The binder covers a helical surface on a DUF4844 domain-containing protein from Flavobacterium. A phenylalanine and a tyrosine form a nonpolar patch there with a few aliphatic neighbours, and most of the surrounding side chains are charged or polar.

Target sequence: MPHKSIKEKLVQLRKEPKFTMPLSIYYPGLDNEMVRVELSKIIDRSIFEIYSKIEQGLDRLMLLDILHNTMEKFKCFHLNDNDFIYIRQYLNRIILIVEWDCNPDDLRNLI

Starting design, a 68-residue minibinder: MELTEEEKERRRELAILANKASETLKEAAETLEELKEGGIDEKIYETLKEILDQMVQAAFNYFVEQDQ

Folding the sequences together gives this model.
């Protein structure tokens, strides 16, 4: 049951528009549509990678390694500080989804 | 409702395939970026990247559908 809930939340997160305005925080979005689409694909691929590992056991170190590698890909773009704040908040939402739904047995697997 | 043993085995096999598909596509993406650094024609790179992005989305959609 916990894995199904995590996977469903990841699917919902994937469907949300990314790098656009308006958001719950102050963020004007990306002006360049080709860049916005490219960055959105980077996030979608990371979500798929995480999704694909839920059933086989995704521990905290593996999750953080995936998100670290994702953050490194964004460094290849000319992004400003607000863009990186947005990205970090997005990746934190992924962490909350994965860890929020863990039960005691799943927490044992994360250690 | 508890899953049957057959359904548990199906889900385990799907999870193995999903991880393998994700890793294979990740390796393909890394190889494509190496080709770009090696000087591949920009139009060819853009075409291959779009195909790869479509493959990732199709794979993700497939596994989501199988989990329903």
């Amino acid at each position: 049951m916990p894995h199904k809930s995590i996977k469903e939340k990841l699917v919902q997160l994937r469907k949300e528009p990314k790098f656009t305005m308006p958001l719950s925080i102050y963020y004007p979005g990306l002006d360049n549509e080709m860049v916005r689409v490219e960055l959105s694909k980077i996030i979608d691929r990371s979500i798929f990678e995480i999704y694909s590992k839920i059933e086989q056991g995704l521990d905290r170190l593996m999750l953080l390694d995936i998100l670290h590698n994702t953050m490194e890909k964004f460094k290849c773009f000319h992004l400003n500080d607000n863009d990186f704040i947005y990205i970090r908040q997005y990746l934190n939402r992924i962490i909350l989804i994965v860890e929020w739904d863990c039960n005691p047995d799943d927490l044992r697997n994360l250690i | 409702m508890e899953l049957t043993e057959e359904e548990k085995e199906r889900r385990r096999e799907l999870a193995i395939l999903a991880n393998k598909a994700s890793e294979t596509l990740k390796e393909a993406a890394e190889t494509l970026e190496e080709l770009k650094e090696g000087g591949i024609d920009e139009k060819i790179y853009e075409t291959l990247k779009e195909i790869l992005d479509q493959m990732v989305q199709a794979a993700f959609n497939y596994f989501v559908e199988q989990d329903q």

All complex structures here are predicted, and every effect on binding is computed from them rather than measured.

In the starting design, binder helix 1 runs along the target from Phe48 to Gln56. Helix 2 covers target Phe48 and Tyr51 and reaches the charged Arg14, Glu38, Lys41 and Arg45. Each variant is made from, and compared with, the best design so far, called the baseline.

## Variant 1: V56M and A59W

With V56M and A59W together, predicted binding is much weaker. In the baseline these helix 2 residues rest against the target, Val56 on Arg45 and Ala59 on Phe48. The variant has no reliable bound position. Tryptophan may be too large for a space that suits alanine, but the two replacements cannot be judged separately. Neither is kept.

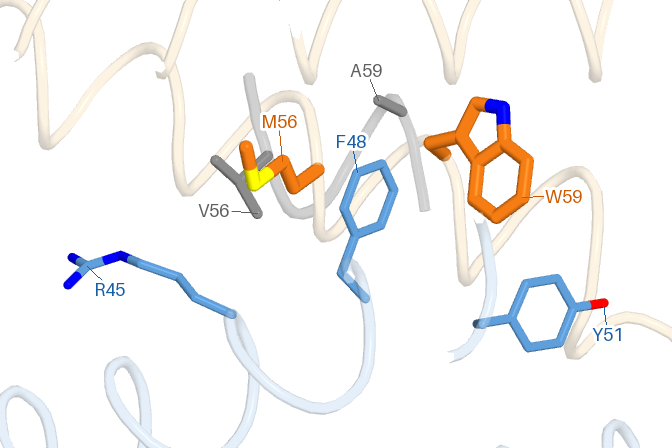
A59W and V56M, with the old side chains in gray, the new ones in orange, and target Arg45, Phe48 and Tyr51 in blue. Dashes in these pictures mark polar contacts in a single prediction; the discussion ignores those that don't recur across predictions.

## Variant 2: F63E

F63E causes a large predicted loss and is discarded. Binder Phe63, late in helix 2, lies against target Phe48, and with glutamate there the binder cannot be placed with confidence. The likely reason is that an aromatic contact gives way to a charge, which is costly to bury against a nonpolar ring.

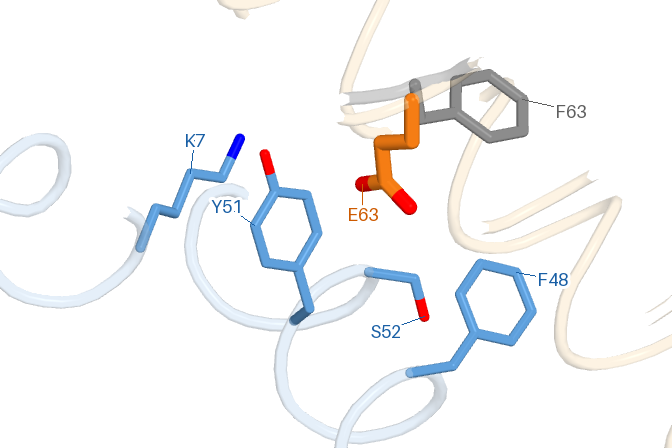
F63E with target Lys7, Phe48, Tyr51 and Ser52.

## Variant 3: K26E

K26E ranks worse than the baseline. Lys26, on binder helix 1, forms a salt bridge with target Glu49. The new glutamate finds other partners in target Arg45 and Lys73, but it remains near Glu49, which now repels it. The new bridges apparently do not make up for this reversal, and lysine stays.

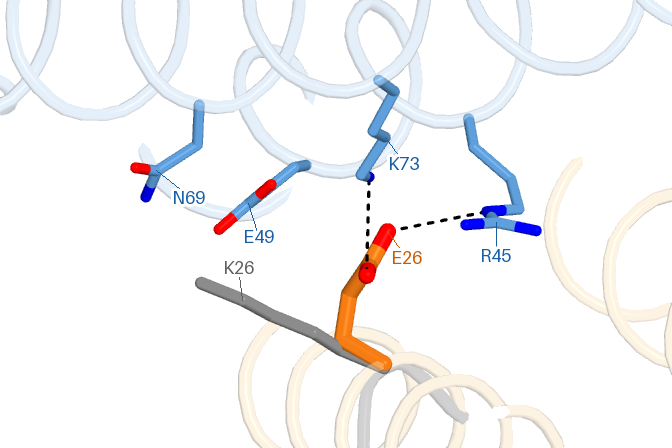
K26E with target Arg45, Glu49, Asn69 and Lys73.

## Variant 4: I16M

I16M leaves predicted binding essentially unchanged. Isoleucine and methionine at this helix 1 position both only graze target Gln56, so there seems to be little to gain or lose by exchanging them. The baseline keeps Ile16.

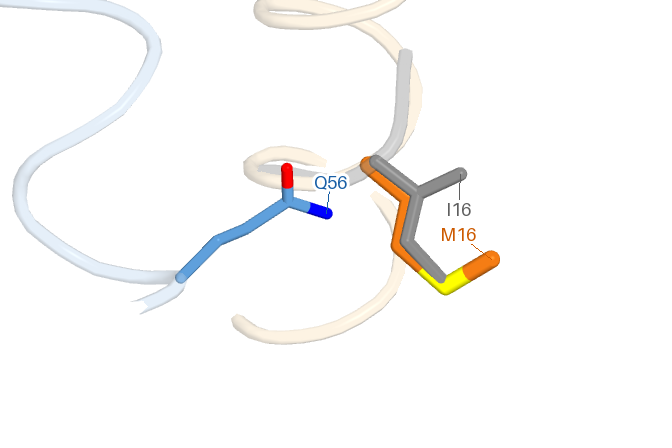
I16M beside target Gln56.

## Variant 5: K26D and V64Y

Combining K26D with V64Y sharply reduces predicted binding, and both are dropped. The baseline pairs Lys26 with target Glu49 and sets Val64, at the end of helix 2, against target Val11 and Tyr51. Aspartate may repel Glu49, and tyrosine may fit poorly in place of valine. With no dependable model of this complex, either could be responsible.

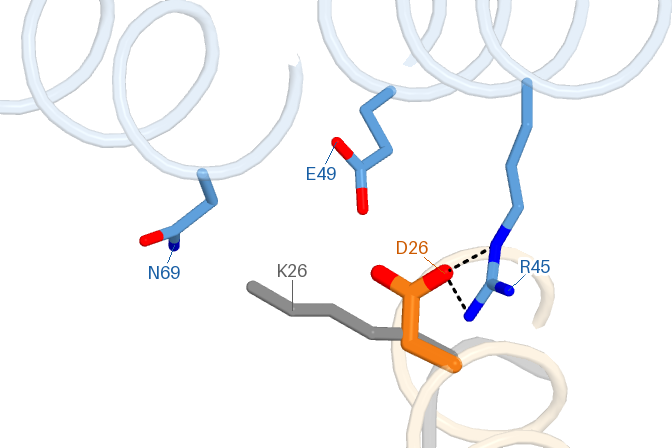
K26D with target Arg45, Glu49 and Asn69.

## Variant 6: I16L, Q57E and F60L

The variant carrying I16L, Q57E and F60L ranks far worse and is not retained. Binder Ile16 is peripheral, but on helix 2 Gln57 hydrogen-bonds to target Arg14, and Phe60 nestles among target Arg14, Ile47, Phe48 and Tyr51. No convincing binding mode is found after the replacements. Leucine may fail to fill the space left by the ring, although its effect is not isolated.

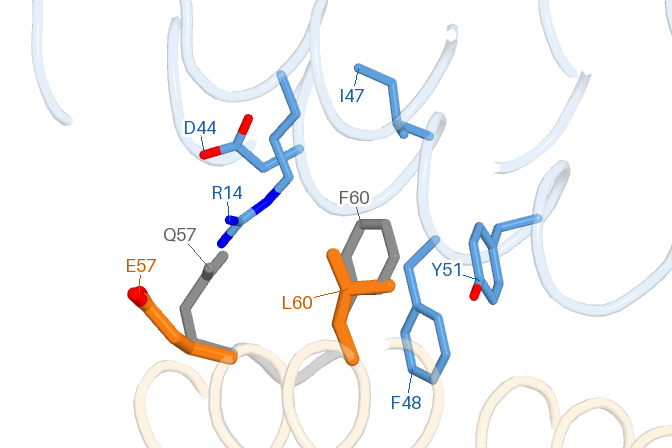
F60L and Q57E with target Arg14, Asp44, Ile47, Phe48 and Tyr51.

## Variant 7: K26F and N61D

K26F with N61D is predicted to be very harmful, so the baseline stands. Phenylalanine cannot reproduce the salt bridge from binder Lys26 to target Glu49, and N61D alters a helix 2 residue that hydrogen-bonds to target Arg14. Aspartate could in principle pair with that arginine, which casts suspicion on K26F, but the variant's placement is too uncertain to tell.

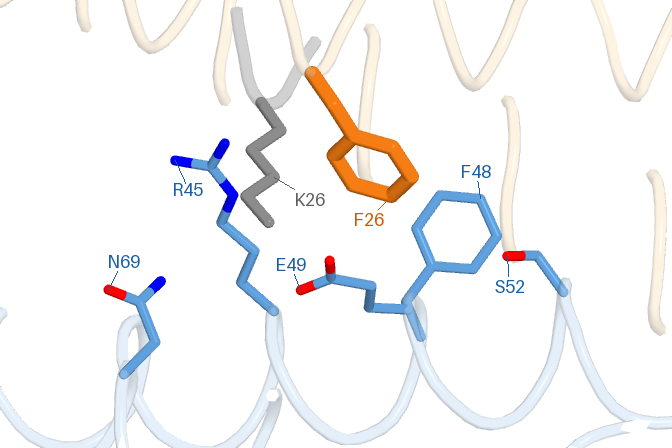
K26F with target Arg45, Phe48, Glu49, Ser52 and Asn69.

## Variant 8: E50R and F63T

A large predicted loss follows E50R and F63T, and neither is adopted. On baseline helix 2, Glu50 pairs with target Lys41 and Phe63 touches target Phe48. The variant gives no trustworthy complex. As with F63E, a polar residue takes the place of the ring, which may explain the result, though the charge reversal could contribute.

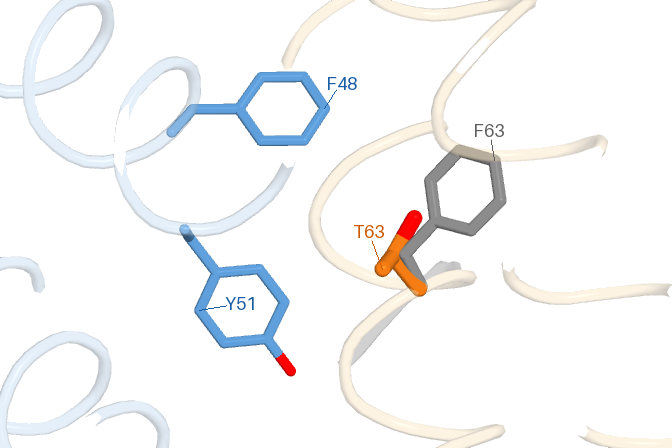
F63T with target Phe48 and Tyr51.

## Variant 9: E9R and A18T

With E9R and A18T, both on helix 1, predicted binding is stronger. Binder Ala18 touches only target Ser52, whereas the larger, branched threonine also reaches Tyr51. Elsewhere, binder Lys26 now packs against its partner Glu49, while binder Lys49 comes near the like charge of target Arg45. Position 9 makes no lasting target contact in either form, so A18T is the likelier, though unproven, source of the gain. Both replacements enter the baseline.

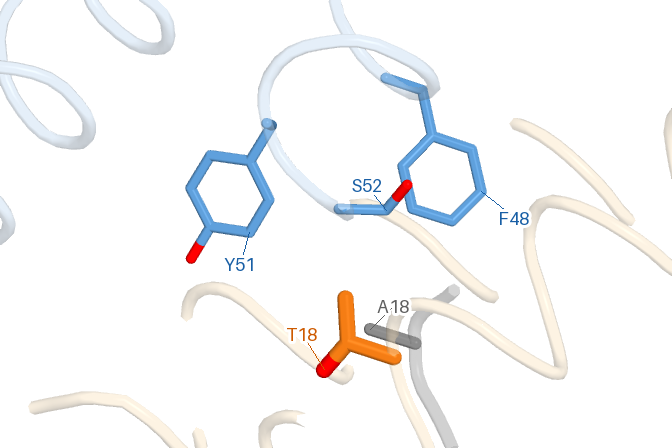
A18T with target Phe48, Tyr51 and Ser52.

## Variant 10: K26L, E50I and D53N

Together, K26L, E50I and D53N make predicted binding far weaker and are rejected. Each removes a charge used in salt bridges: binder Lys26 with target Glu49, Glu50 with target Lys41, and Asp53 with target Lys41 and Arg45. The binder no longer has a well-defined position, which suggests that these pairs collectively help to orient it.

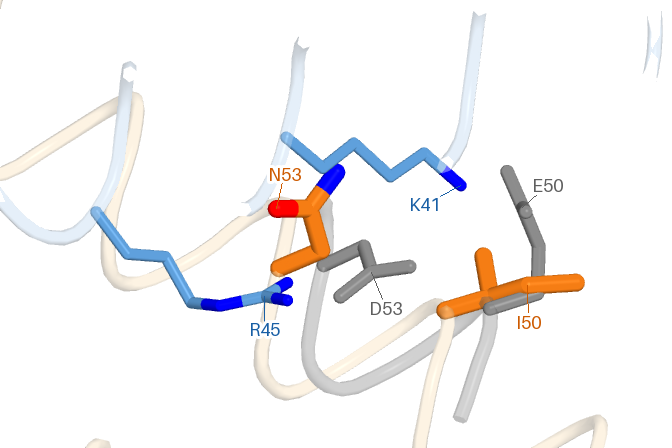
D53N and E50I, overlaid on the earlier design's pose, with target Lys41 and Arg45.

## Variant 11: V56Y

V56Y alone gives a predicted gain and is carried forward. In the current baseline, binder Val56 contacts target Phe48, and tyrosine extends that contact to Arg45. Its broad ring plausibly suits both the aromatic neighbour and the long arginine side chain. Two like-charge contacts also disappear, binder Lys49 with target Arg45 and binder Asp53 with target Glu38. These changes appear to outweigh the lost hydrogen bond from binder Gln57 to target Arg14.

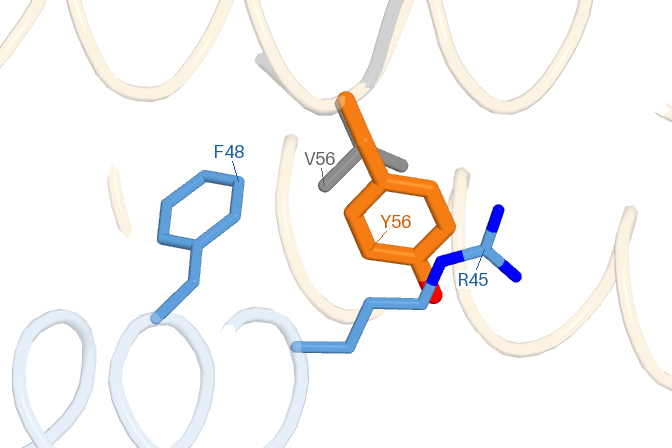
V56Y with target Arg45 and Phe48.

## Variant 12: Y56D

Y56D reduces predicted binding. Aspartate gives up the packing against target Arg45 and Phe48 for a salt bridge with target Arg14, and binder Gln57 recovers its hydrogen bond to that arginine. Covering this surface seems to be worth more than the added polar contacts. Tyr56 remains.

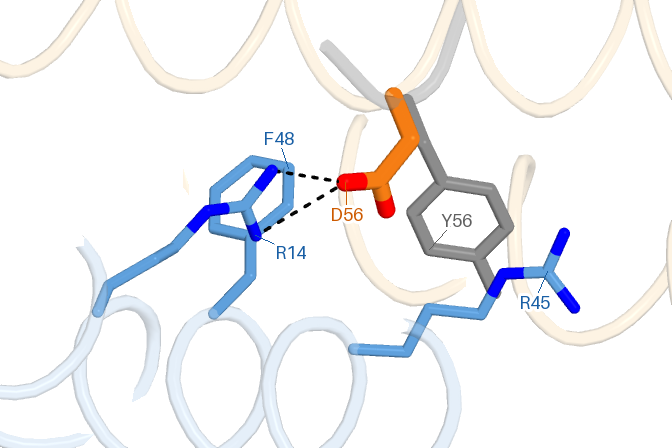
Y56D with target Arg14, Arg45 and Phe48.

## Variant 13: R11E, E50K and V64M

The combination of R11E, E50K and V64M ranks better and becomes the baseline. Binder Met64 keeps valine's contacts with target Val11 and Tyr51 and adds Arg14 and Phe48. Nearby, binder Phe60 trades target Tyr51 for Asp44 and Arg45, and binder Phe63 regains a contact with Phe48 that had lapsed.

Position 11, on helix 1, has no consistent target contact before or after. Binder Glu50 by now only brushes target Lys41, and Lys50 has no stable partner on the target. The reach of the flexible methionine is therefore the most plausible explanation, although V64M is not tested alone.

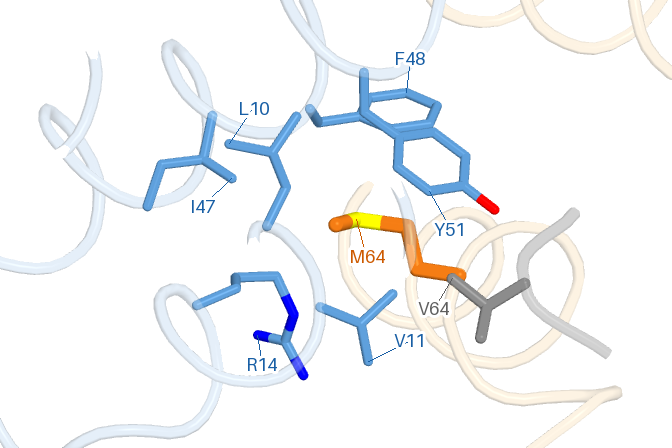
V64M with target Leu10, Val11, Arg14, Ile47, Phe48 and Tyr51.

## Variant 14: I16N, D53W and Y56D

Predicted binding is greatly reduced by I16N, D53W and Y56D, and none is kept. Binder Trp53 lies against target Lys41 and Asp44 but lacks aspartate's salt bridges to Lys41 and Arg45. Binder Asp56 pairs with target Arg14 and Arg45 and still touches Phe48, while position 16 loses its marginal contact with target Gln56. The binder shifts as a whole, and its Phe60 and Phe63 lose their newly gained contacts. Because Y56D is already unfavorable alone, it probably accounts for part of the loss.

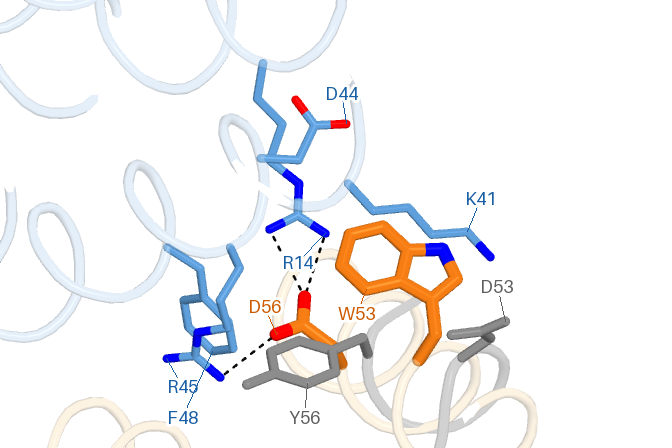
D53W and Y56D with target Arg14, Lys41, Asp44, Arg45 and Phe48.

## Variant 15: N19D and E65R

N19D with E65R is predicted to be harmless, with no clear benefit. On helix 1, Asp19 turns a hydrogen bond with target Lys53 into a salt bridge with added packing, and still touches Gln56. In the loop after helix 2, Glu65 pairs with target Arg14 and rests on Lys15, whereas Arg65 makes no persistent contact. One bridge gained may offset one lost. The baseline stays as it is.

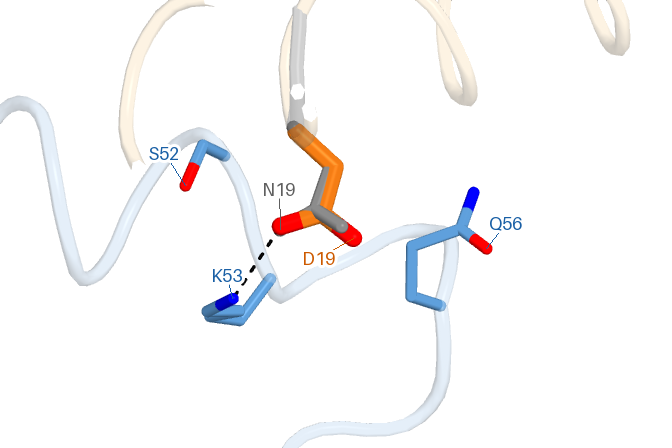
N19D with target Ser52, Lys53 and Gln56.

## Variant 16: A15F and Y56I

With A15F and Y56I, the design ranks far worse, and both are set aside. In the baseline, Ala15 on helix 1 sits against target Glu55, and Tyr56 covers target Arg45 and Phe48. Phenylalanine may crowd the glutamate, and isoleucine may cover less than tyrosine, but no reliable complex is available to distinguish these explanations.

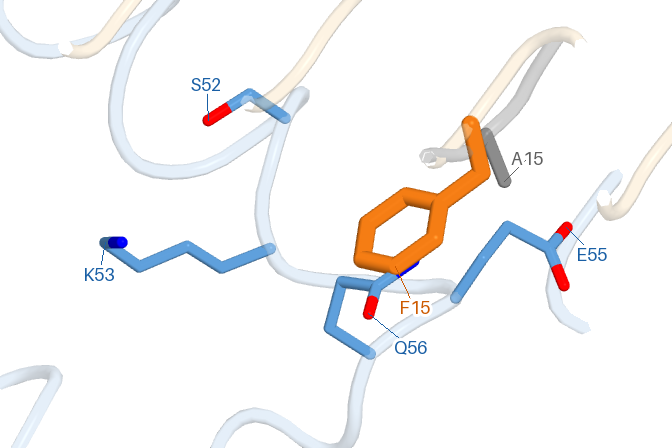
A15F, overlaid on the earlier design's pose, with target Ser52, Lys53, Glu55 and Gln56.

## The final design

Variant 13 is the best overall, and its predicted binding is much stronger than that of the starting design. It carries E9R, R11E, A18T, E50K, V56Y and V64M, and its interface is modelled with confidence.

Final sequence: MELTEEEKRRERELAILTNKASETLKEAAETLEELKEGGIDEKIYETLKKILDQMYQAAFNYFMEQDQ

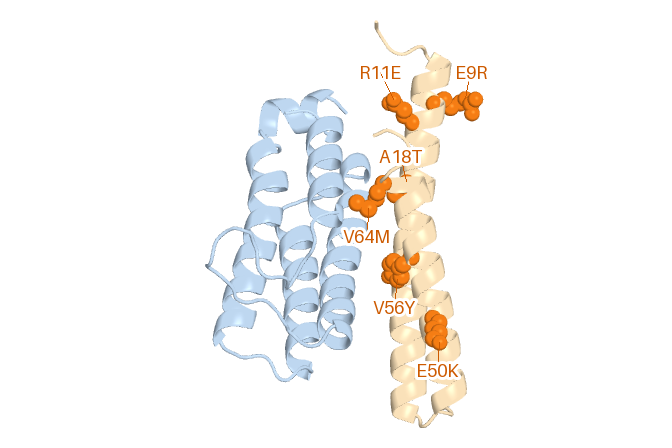
The final complex, with the target in pale blue, the binder in pale orange and the side chains that differ from the start as orange spheres.

## What this target wants from a binder

The predictions favor broad nonpolar coverage of target Phe48, Tyr51 and their neighbours by binder helix 2, with aromatic rings at positions 56, 60 and 63 and a flexible methionine at 64. Single replacements support Tyr56 and Phe63 directly, while the case for Phe60 and Met64 rests on contacts and combined changes. Compact residues appear to suit the other packing positions: threonine at 18 and alanine at 15 and 59.

Around this core, the favored designs match the target's charges. Binder position 26 prefers lysine to glutamate opposite target Glu49, and an aspartate at 53 complements target Lys41 and Arg45. Position 19 can engage target Lys53 with either asparagine or aspartate. Binder positions 9, 11, 16 and 50 have little direct part in the final interface.

The predictions argue against exchanging the rings at 56 and 63 for acids and against placing a negative charge at 26. Less certainly, they disfavor bulky residues at 15 or 59 and the removal of several salt bridges at once. A new salt bridge does not ensure a predicted gain when it costs packing or brings like charges together.